The starting design was a 78-residue helical minibinder that laid its second and third helices against a winged helix DNA-binding protein from Longibaculum muris.

Target: MTENKTLSNLSSVFDSATRIQIMASLTVSPLTYAQLKKICQVTDGKLFRHIDKLIEEGFIEFEKERNDDIKYKRHTIYQLTETGRDTFQQFMKLLMESMI

Starting design: SKEKEEEKEIKKLYKELREKLEELFEAADMSEKEAEEFAEFIFELVEGSKNQIEALKFLINLLDKLIEVFKEIKEEEQ

Structure prediction before any mutation:
Amino acid sequence: MTENKTLSNLSSVFDSATRIQIMASLTVSPLTYAQLKKICQVTDGKLFRHIDKLIEEGFIEFEKERNDDIKYKRHTIYQLTETGRDTFQQFMKLLMESMI
Amino acid sequence: SKEKEEEKEIKKLYKELREKLEELFEAADMSEKEAEEFAEFIFELVEGSKNQIEALKFLINLLDKLIEVFKEIKEEEQ
Repeated sequence: MTENKTLSNLSSVFDSATRIQIMASLTVSPLTYAQLKKICQVTDGKLFRHIDKLIEEGFIEFEKERNDDIKYKRHTIYQLTETGRDTFQQFMKLLMESMI
Repeated sequence: SKEKEEEKEIKKLYKELREKLEELFEAADMSEKEAEEFAEFIFELVEGSKNQIEALKFLINLLDKLIEVFKEIKEEEQ
């Protein structure tokens, strides 16, 4: 159903090494915001944008809380959705198939 | 021969990849099931690649980065 869109979307989502790194890390384990920041070594502003993009695409999710003015708490845990896991695995397969 | 040398390098890199996977599984405290599924995925990527030497090198480098991350996480939790 989404394979044609997925190839086009994959190139726009995974043209960022940071977003690839987030997805690879979350394939291993759910991680907190603080852990993702340490992994990616980027500013909060950049990390917010990467996380927002992955959430918008439906690839990651986090535990919702009813709070507050802080969007991304240090302890907020992120994990892959089923779609995110499947799509990242497909991206990695396509990447390896195209390597020379 | 060049073909025999390439095969020897592939075997060496597969061994290195296996060792990195085991190191990651310990660093991330993965369950046996999670570890098996992840390893299966990683080996599937190599098998589907056009250039197994380059795929192995790429994945070993990726695993090294993941190992470093998860070791640091584990140490901070102590």

Binder residues Phe41, Leu45 and Phe58 covered a hydrophobic patch around target Met92 and Met96, while binder Phe38 and Phe70 met target Val28. The end of helix 3 ran past target Gln35, Lys38 and Ile39. All structures and binding outcomes here were computed, and none was measured. Below, mutated residues belong to the binder and their contact partners to the target.

## Candidate 1: positions 69, 70 and 73

Helix 3 received Val69 to Thr, Phe70 to His and Ile73 to Leu. Val69 had touched target Ile39, Phe70 had covered Val28, Ser29 and Leu31, and Ile73 had met Gln35. The predicted effect was negative. Thr69 and Leu73 kept their partners, but His70 reached only Val28, suggesting that a smaller, polar ring covered this surface poorly.

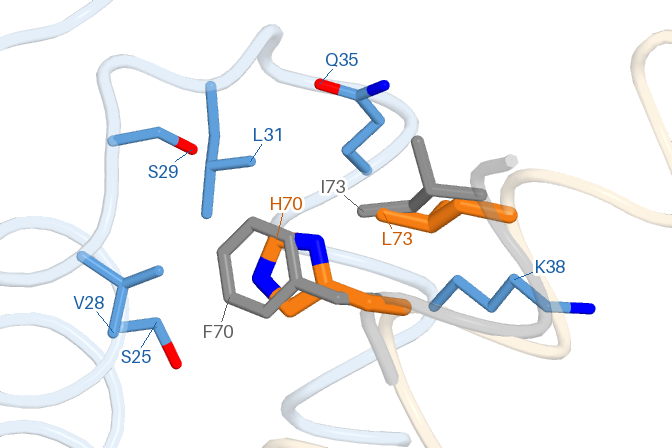
Phe70 to His and Ile73 to Leu, with old side chains gray, new ones orange, and target residues including Val28, Leu31 and Gln35 blue. Only one of the repeated predictions is pictured each time, with dashes for its possible hydrogen bonds; only those that persist from model to model count as bonds in the text.

## Candidate 2: positions 45, 49 and 73

The starting design next received Leu45 to Ile, Ser49 to Ala and Ile73 to Leu. Leu45 in helix 2 had contacted target Met92, Lys93 and Met96, loop residue Ser49 had met Met96, and Ile73 had met Gln35. Predicted binding was stronger, and this became the current lead.

Ile45 exchanged Lys93 for Gln89, Ala49 only grazed Met96, and Leu73 added Ile39. Among other shifts, binder Leu24 and Met30 settled onto target Val28. Broader hydrophobic contact may have helped, though no single mutation could be credited.

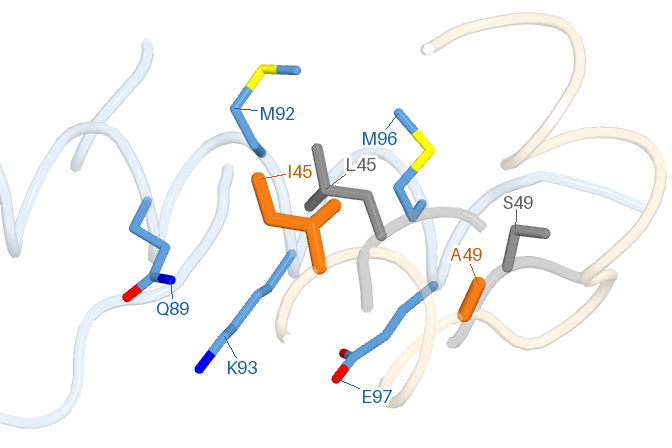
Leu45 to Ile and Ser49 to Ala near target Gln89, Met92 and Met96.

## Candidate 3: positions 30 and 73

Met30 to Ala changed a loop residue resting on target Val28, and Leu73 to Ile changed the partner of Gln35 and Ile39. The pair was expected to reduce affinity. Ile73 retained those partners, but Ala30 had no stable contact, and binder Leu66 left Val28. Poorer burial of that valine was a plausible cause.

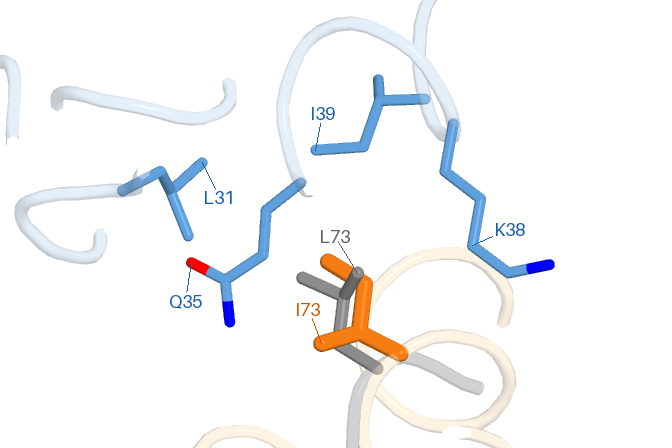
Leu73 to Ile beside target Gln35 and Ile39.

## Candidate 4: positions 24 and 49

Leu24 to Phe in helix 1 was paired with Ala49 to Val. Leu24 had leaned on target Val28, while Ala49 had brushed Met96. Predicted binding was much weaker. No reliable bound arrangement emerged, so crowding by the larger side chains was only a guess.

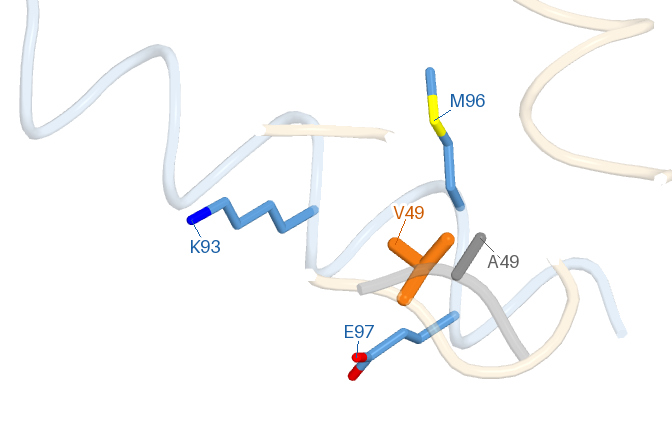
Ala49 to Val near target Lys93, Met96 and Glu97.

## Candidate 5: positions 54, 58 and 66

Helix 3 took Glu54 to Met, Phe58 to Asp and Leu66 to Val. Glu54 had skimmed target Met99 and Ile100, Phe58 had covered Met92, Met96 and Met99, and Leu66 had met Ala24 and Val28. The predicted effect was strongly negative, and the binder's placement became uncertain. Putting aspartate's charge among methionines was a likely cost.

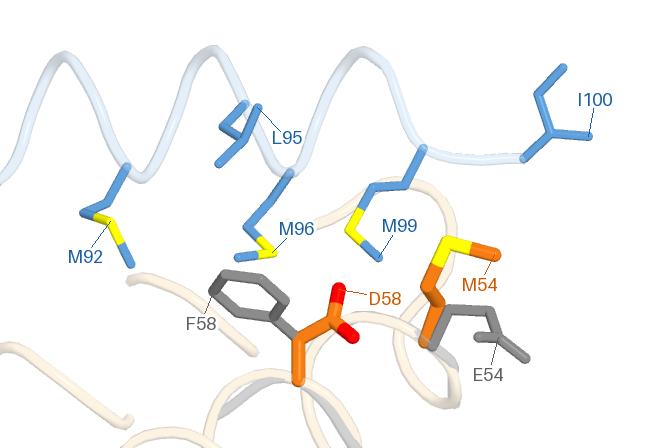
Phe58 to Asp and Glu54 to Met, overlaid on the earlier design's pose, near target Met92, Met96 and Met99.

## Candidate 6: positions 58 and 70

Phe58 to Asn and Phe70 to Trp replaced the rings lying on the target's methionine patch and its Val28 region, respectively. Together they were expected to reduce affinity greatly. Trp70 kept the same partners. Asn58 hydrogen-bonded to the Met96 backbone but lost Met92 and Met99, and binder Asn51 lost its hydrogen bond to target Ile100. A small polar group probably could not replace the ring's broad packing.

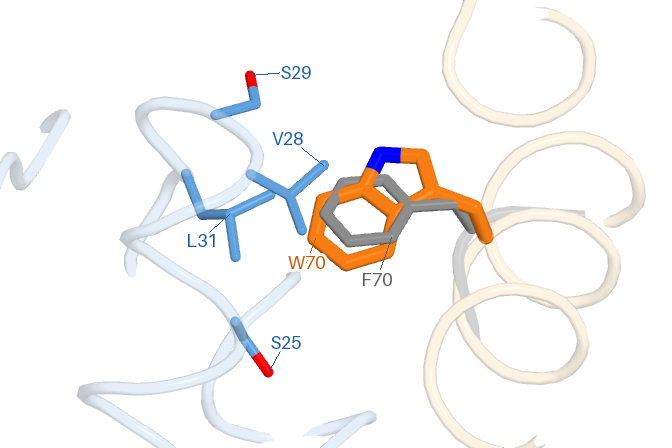
Phe70 to Trp beside target Ser25, Val28, Ser29 and Leu31.

## Candidate 7: positions 24, 44 and 73

The mutations were Leu24 to Gly, Glu44 to Val and Leu73 to Val. Glu44 in helix 2 had formed a hydrogen bond with target Gln89 and a salt bridge with Lys93, while the leucines had touched Val28, Gln35 and Ile39. Predicted binding was far weaker. Val73 kept its partners, Val44 merely rested against Gln89, and Gly24 left Val28. Lost polar bonds, reduced packing and glycine's tendency to loosen helices could all have contributed.

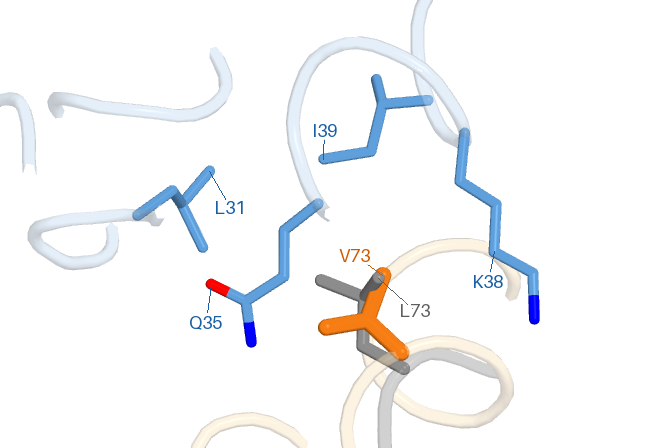
Leu73 to Val near target Gln35 and Ile39.

## Candidate 8: positions 40, 45 and 77

This candidate combined Glu40 to Lys, Ile45 to Leu and Glu77 to Ile. Glu40 had grazed target Gln89, Ile45 had touched Gln89, Met92 and Met96, and Glu77 had hydrogen-bonded to Gln35. The predicted effect was neutral, and the current lead stayed. Leu45 regained Lys93 in place of Gln89, while Lys40 and Ile77 made little or no contact, suggesting that these glutamates were dispensable.

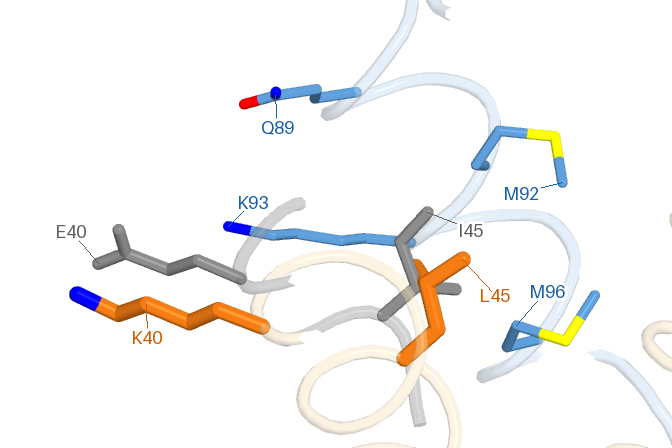
Ile45 to Leu and Glu40 to Lys near target Gln89, Met92 and Lys93.

## Candidate 9: positions 51 and 66

Asn51 to Leu altered a loop residue hydrogen-bonded to the backbone of target Ile100, and Leu66 to Tyr altered the partner of Ala24 and Val28. A large reduction in affinity was expected. The complex could not be modelled reliably, but leucine's side chain cannot form that bond, and tyrosine may have been too bulky.

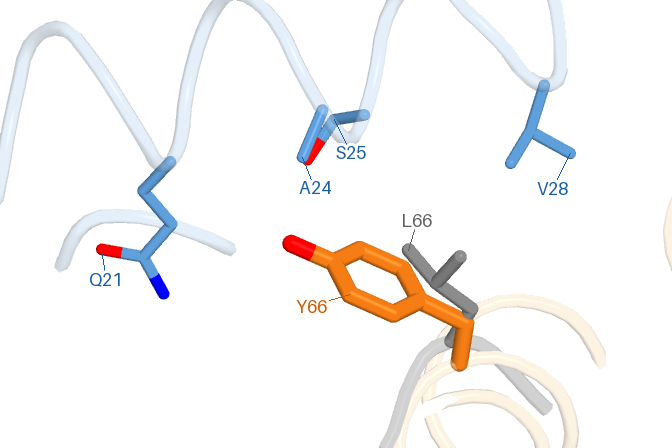
Leu66 to Tyr beside target Ala24, Ser25 and Val28.

## Candidate 10: positions 30, 41 and 72

Met30 to Gln, Phe41 to Tyr and Glu72 to Phe came together. Met30 had touched target Val28, Phe41 had lain against Thr27, Arg85, Phe88 and Gln89, and Glu72 had brushed Lys38. Predicted binding was essentially unchanged, so none was kept. Gln30 and Tyr41 added hydrogen bonds to the target backbone, Tyr41 lost Phe88, and Phe72 rested on Lys38. The new bonds may only have repaid the cost of removing water from polar groups.

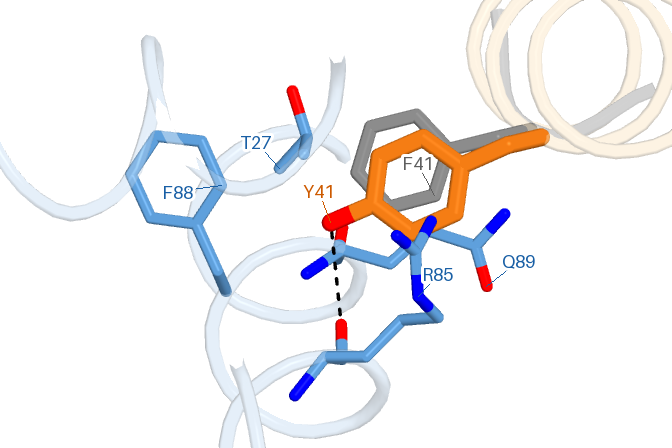
Phe41 to Tyr among target Thr27, Arg85, Phe88 and Gln89.

## Candidate 11: positions 24, 41 and 50

Leu24 to Glu and Phe41 to His were joined by Lys50 to Leu in the loop. The old residues had contacted target Val28, the surface around Phe88, and Glu97, respectively. The predicted effect was sharply negative, with no trustworthy pose to explain it. A charge near Val28, a more polar ring and lost attraction to Glu97 were all possible causes.

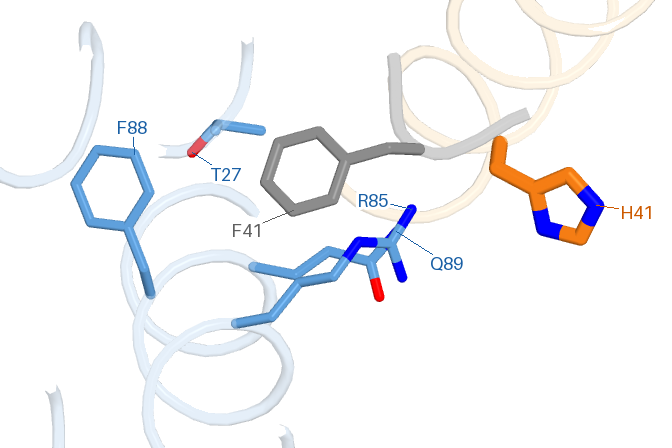
Phe41 to His, overlaid on the earlier design's pose, near target Thr27, Phe88 and Gln89.

## Candidate 12: positions 66, 72 and 77

Helix 3 carried Leu66 to Tyr, Glu72 to Tyr and Glu77 to Ile. Leu66 had sat against target Ala24 and Val28, Glu72 had skimmed Lys38, and Glu77 had bonded to Gln35. Predicted binding was much weaker, and the pose was unresolved. Suspicion fell on Tyr66, since Ile77 and an aromatic residue at 72 had appeared in neutral candidates.

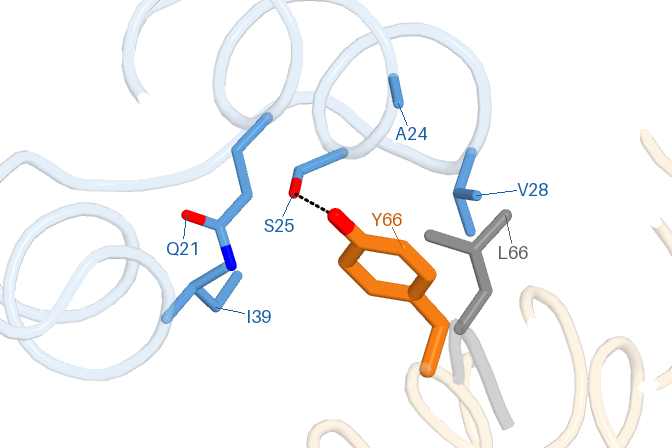
Leu66 to Tyr near target Ala24, Val28 and Ile39.

## Candidate 13: positions 40, 70 and 73

Next came Glu40 to Trp, Phe70 to Met and Leu73 to Phe. Glu40 had lightly touched target Gln89, Phe70 had covered the Val28 region, and Leu73 had met Gln35 and Ile39. The set was expected to reduce affinity substantially. No dependable contacts were available to explain this, though removing one ring and adding others may have spoiled the fit.

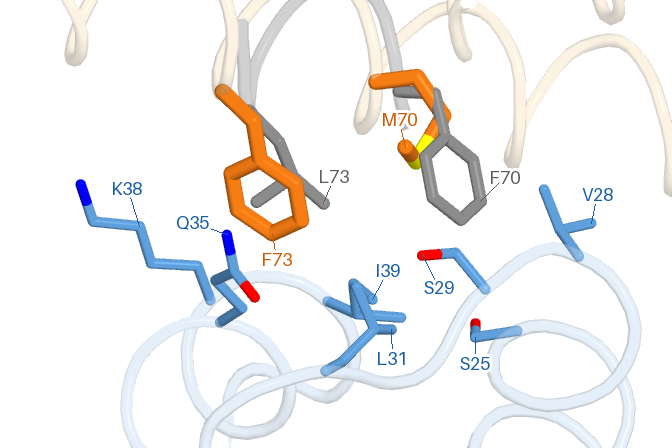
Leu73 to Phe and Phe70 to Met near target Val28, Leu31, Gln35 and Ile39.

## Candidate 14: positions 66 and 76

Leu66 to Tyr, facing target Ala24 and Val28, was paired with Glu76 to Gln, at a salt bridge with target Lys38. The predicted effect was strongly negative. Gln76 held Lys38 through a hydrogen bond instead, while Tyr66 touched only Ser25, and binder Phe58 lost target Met92. Every candidate containing Tyr66 had fared badly, suggesting a poor fit, although the lost salt bridge could also have mattered.

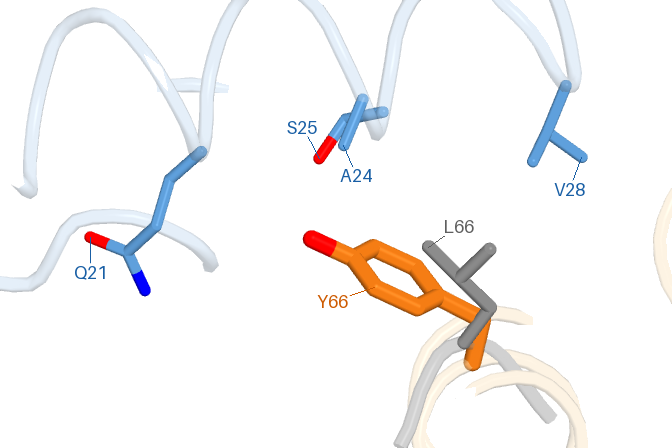
Leu66 to Tyr beside target Gln21, Ala24, Ser25 and Val28.

## Candidate 15: positions 48 and 59

Gly48 to Asn in helix 2 and Leu59 to Phe in helix 3 enlarged residues that had just reached target Glu97 and Met92, respectively. Predicted binding was far weaker. The binder could not be placed with confidence, leaving the cause unclear. Added bulk might have disturbed packing between its own helices.

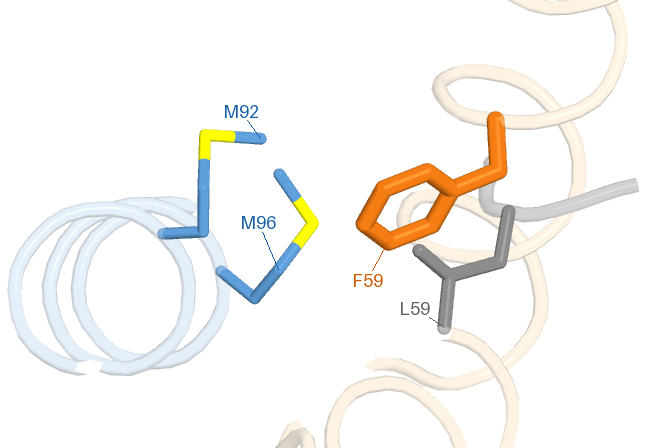
Leu59 to Phe near target Met92 and Met96.

## Candidate 16: positions 28, 50 and 73

This set comprised Ala28 to Leu, Lys50 to Glu and Leu73 to Phe. Ala28 in helix 1 had grazed target Val28, Lys50 had met Glu97, and Leu73 had touched Gln35 and Ile39. Affinity was expected to fall steeply. No credible pose emerged, but repulsion between binder Glu50 and target Glu97, or crowding at the other sites, was plausible.

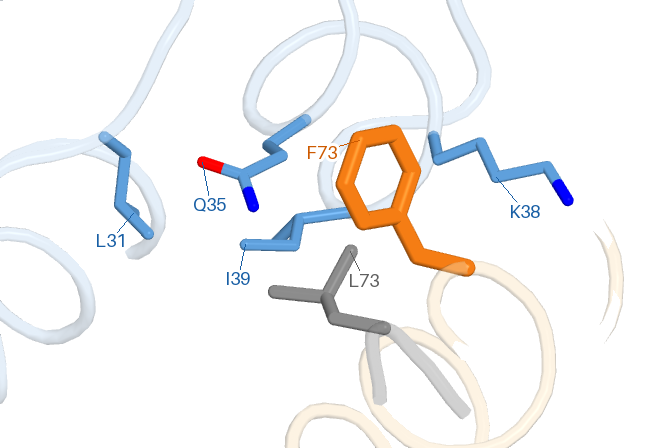
Leu73 to Phe beside target Gln35, Lys38 and Ile39.

## Candidate 17: positions 45 and 62

Ile45 to Leu accompanied Leu62 to Tyr in helix 3. Ile45 had contacted target Gln89, Met92 and Met96, while Leu62 had only brushed Ala24 and Met92. The pair was expected to enhance affinity, and this became the current lead.

Tyr62 now pressed against both Ala24 and Met92, and Leu45 lay on Met92, Lys93 and Met96. Binder Phe41 gained target Met92 but left Thr27 and Arg85. Tyrosine plausibly filled space between the two target helices. Leu45's earlier appearance in a neutral candidate supported that reading, though neither mutation was tested alone.

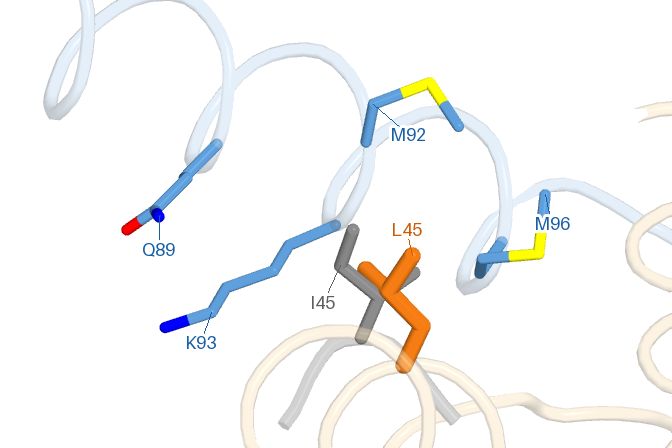
Ile45 to Leu near target Met92, Lys93 and Met96.

## Candidate 18: positions 58 and 76

Phe58 to Tyr changed the ring on target Leu95, Met96 and Met99, and Glu76 to Met changed the salt-bridge partner of Lys38. Predicted binding was about the same, and the current lead was retained. Tyr58 preserved the ring's contacts, while Met76 lay along Ala34, Gln35 and Lys38, perhaps compensating for the lost charge pair.

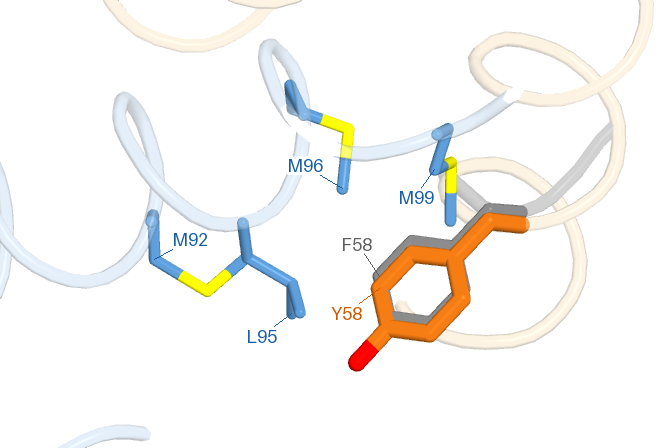
Phe58 to Tyr beside target Leu95, Met96 and Met99.

## The resulting design

Candidate 17 was the best overall, with a confidently modelled interface and much stronger predicted binding than the start. It carried Ser49 to Ala, Leu62 to Tyr and Ile73 to Leu, position 45 having returned to leucine.

Final design: SKEKEEEKEIKKLYKELREKLEELFEAADMSEKEAEEFAEFIFELVEGAKNQIEALKFLINYLDKLIEVFKELKEEEQ

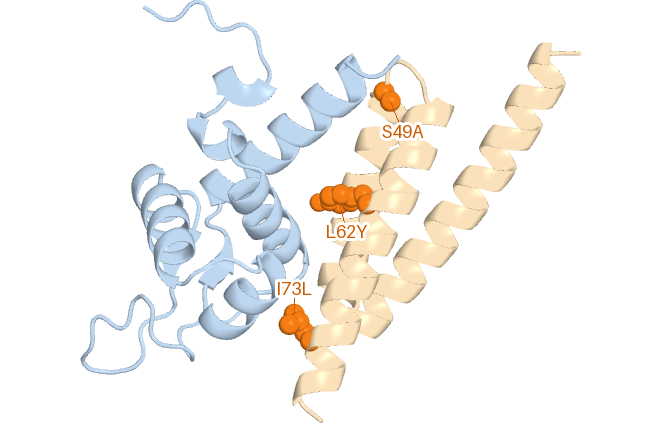
The final complex, with the target pale blue, the binder pale orange and side chains that differ from the start as orange spheres.

## What the target wanted

The predictions favored hydrophobic coverage of two neighboring target patches. Around the target's methionines, they favored a binder with Phe or Tyr at 41 and 58, Leu or Ile at 45, and a small residue at 49. Around target Val28, they favored binder Leu24, Phe38, Leu66 and Phe70, with a long side chain at 30. Binder Tyr62 linked the patches, and Leu73 extended the packing to target Ile39. At the edges, binder Asn51 bonded to the backbone of target Ile100, and either Glu or Met at 76 could meet target Lys38.

Because mutations came in groups, the warnings remained inferences. The predictions disfavored small polar or charged residues at binder position 58, Tyr at 66, Phe at 73, and the replacements tried for Leu24, Lys50 and Phe70. Extra bulk appeared most useful at 62, where a loosely fitting side chain had room to reach both patches.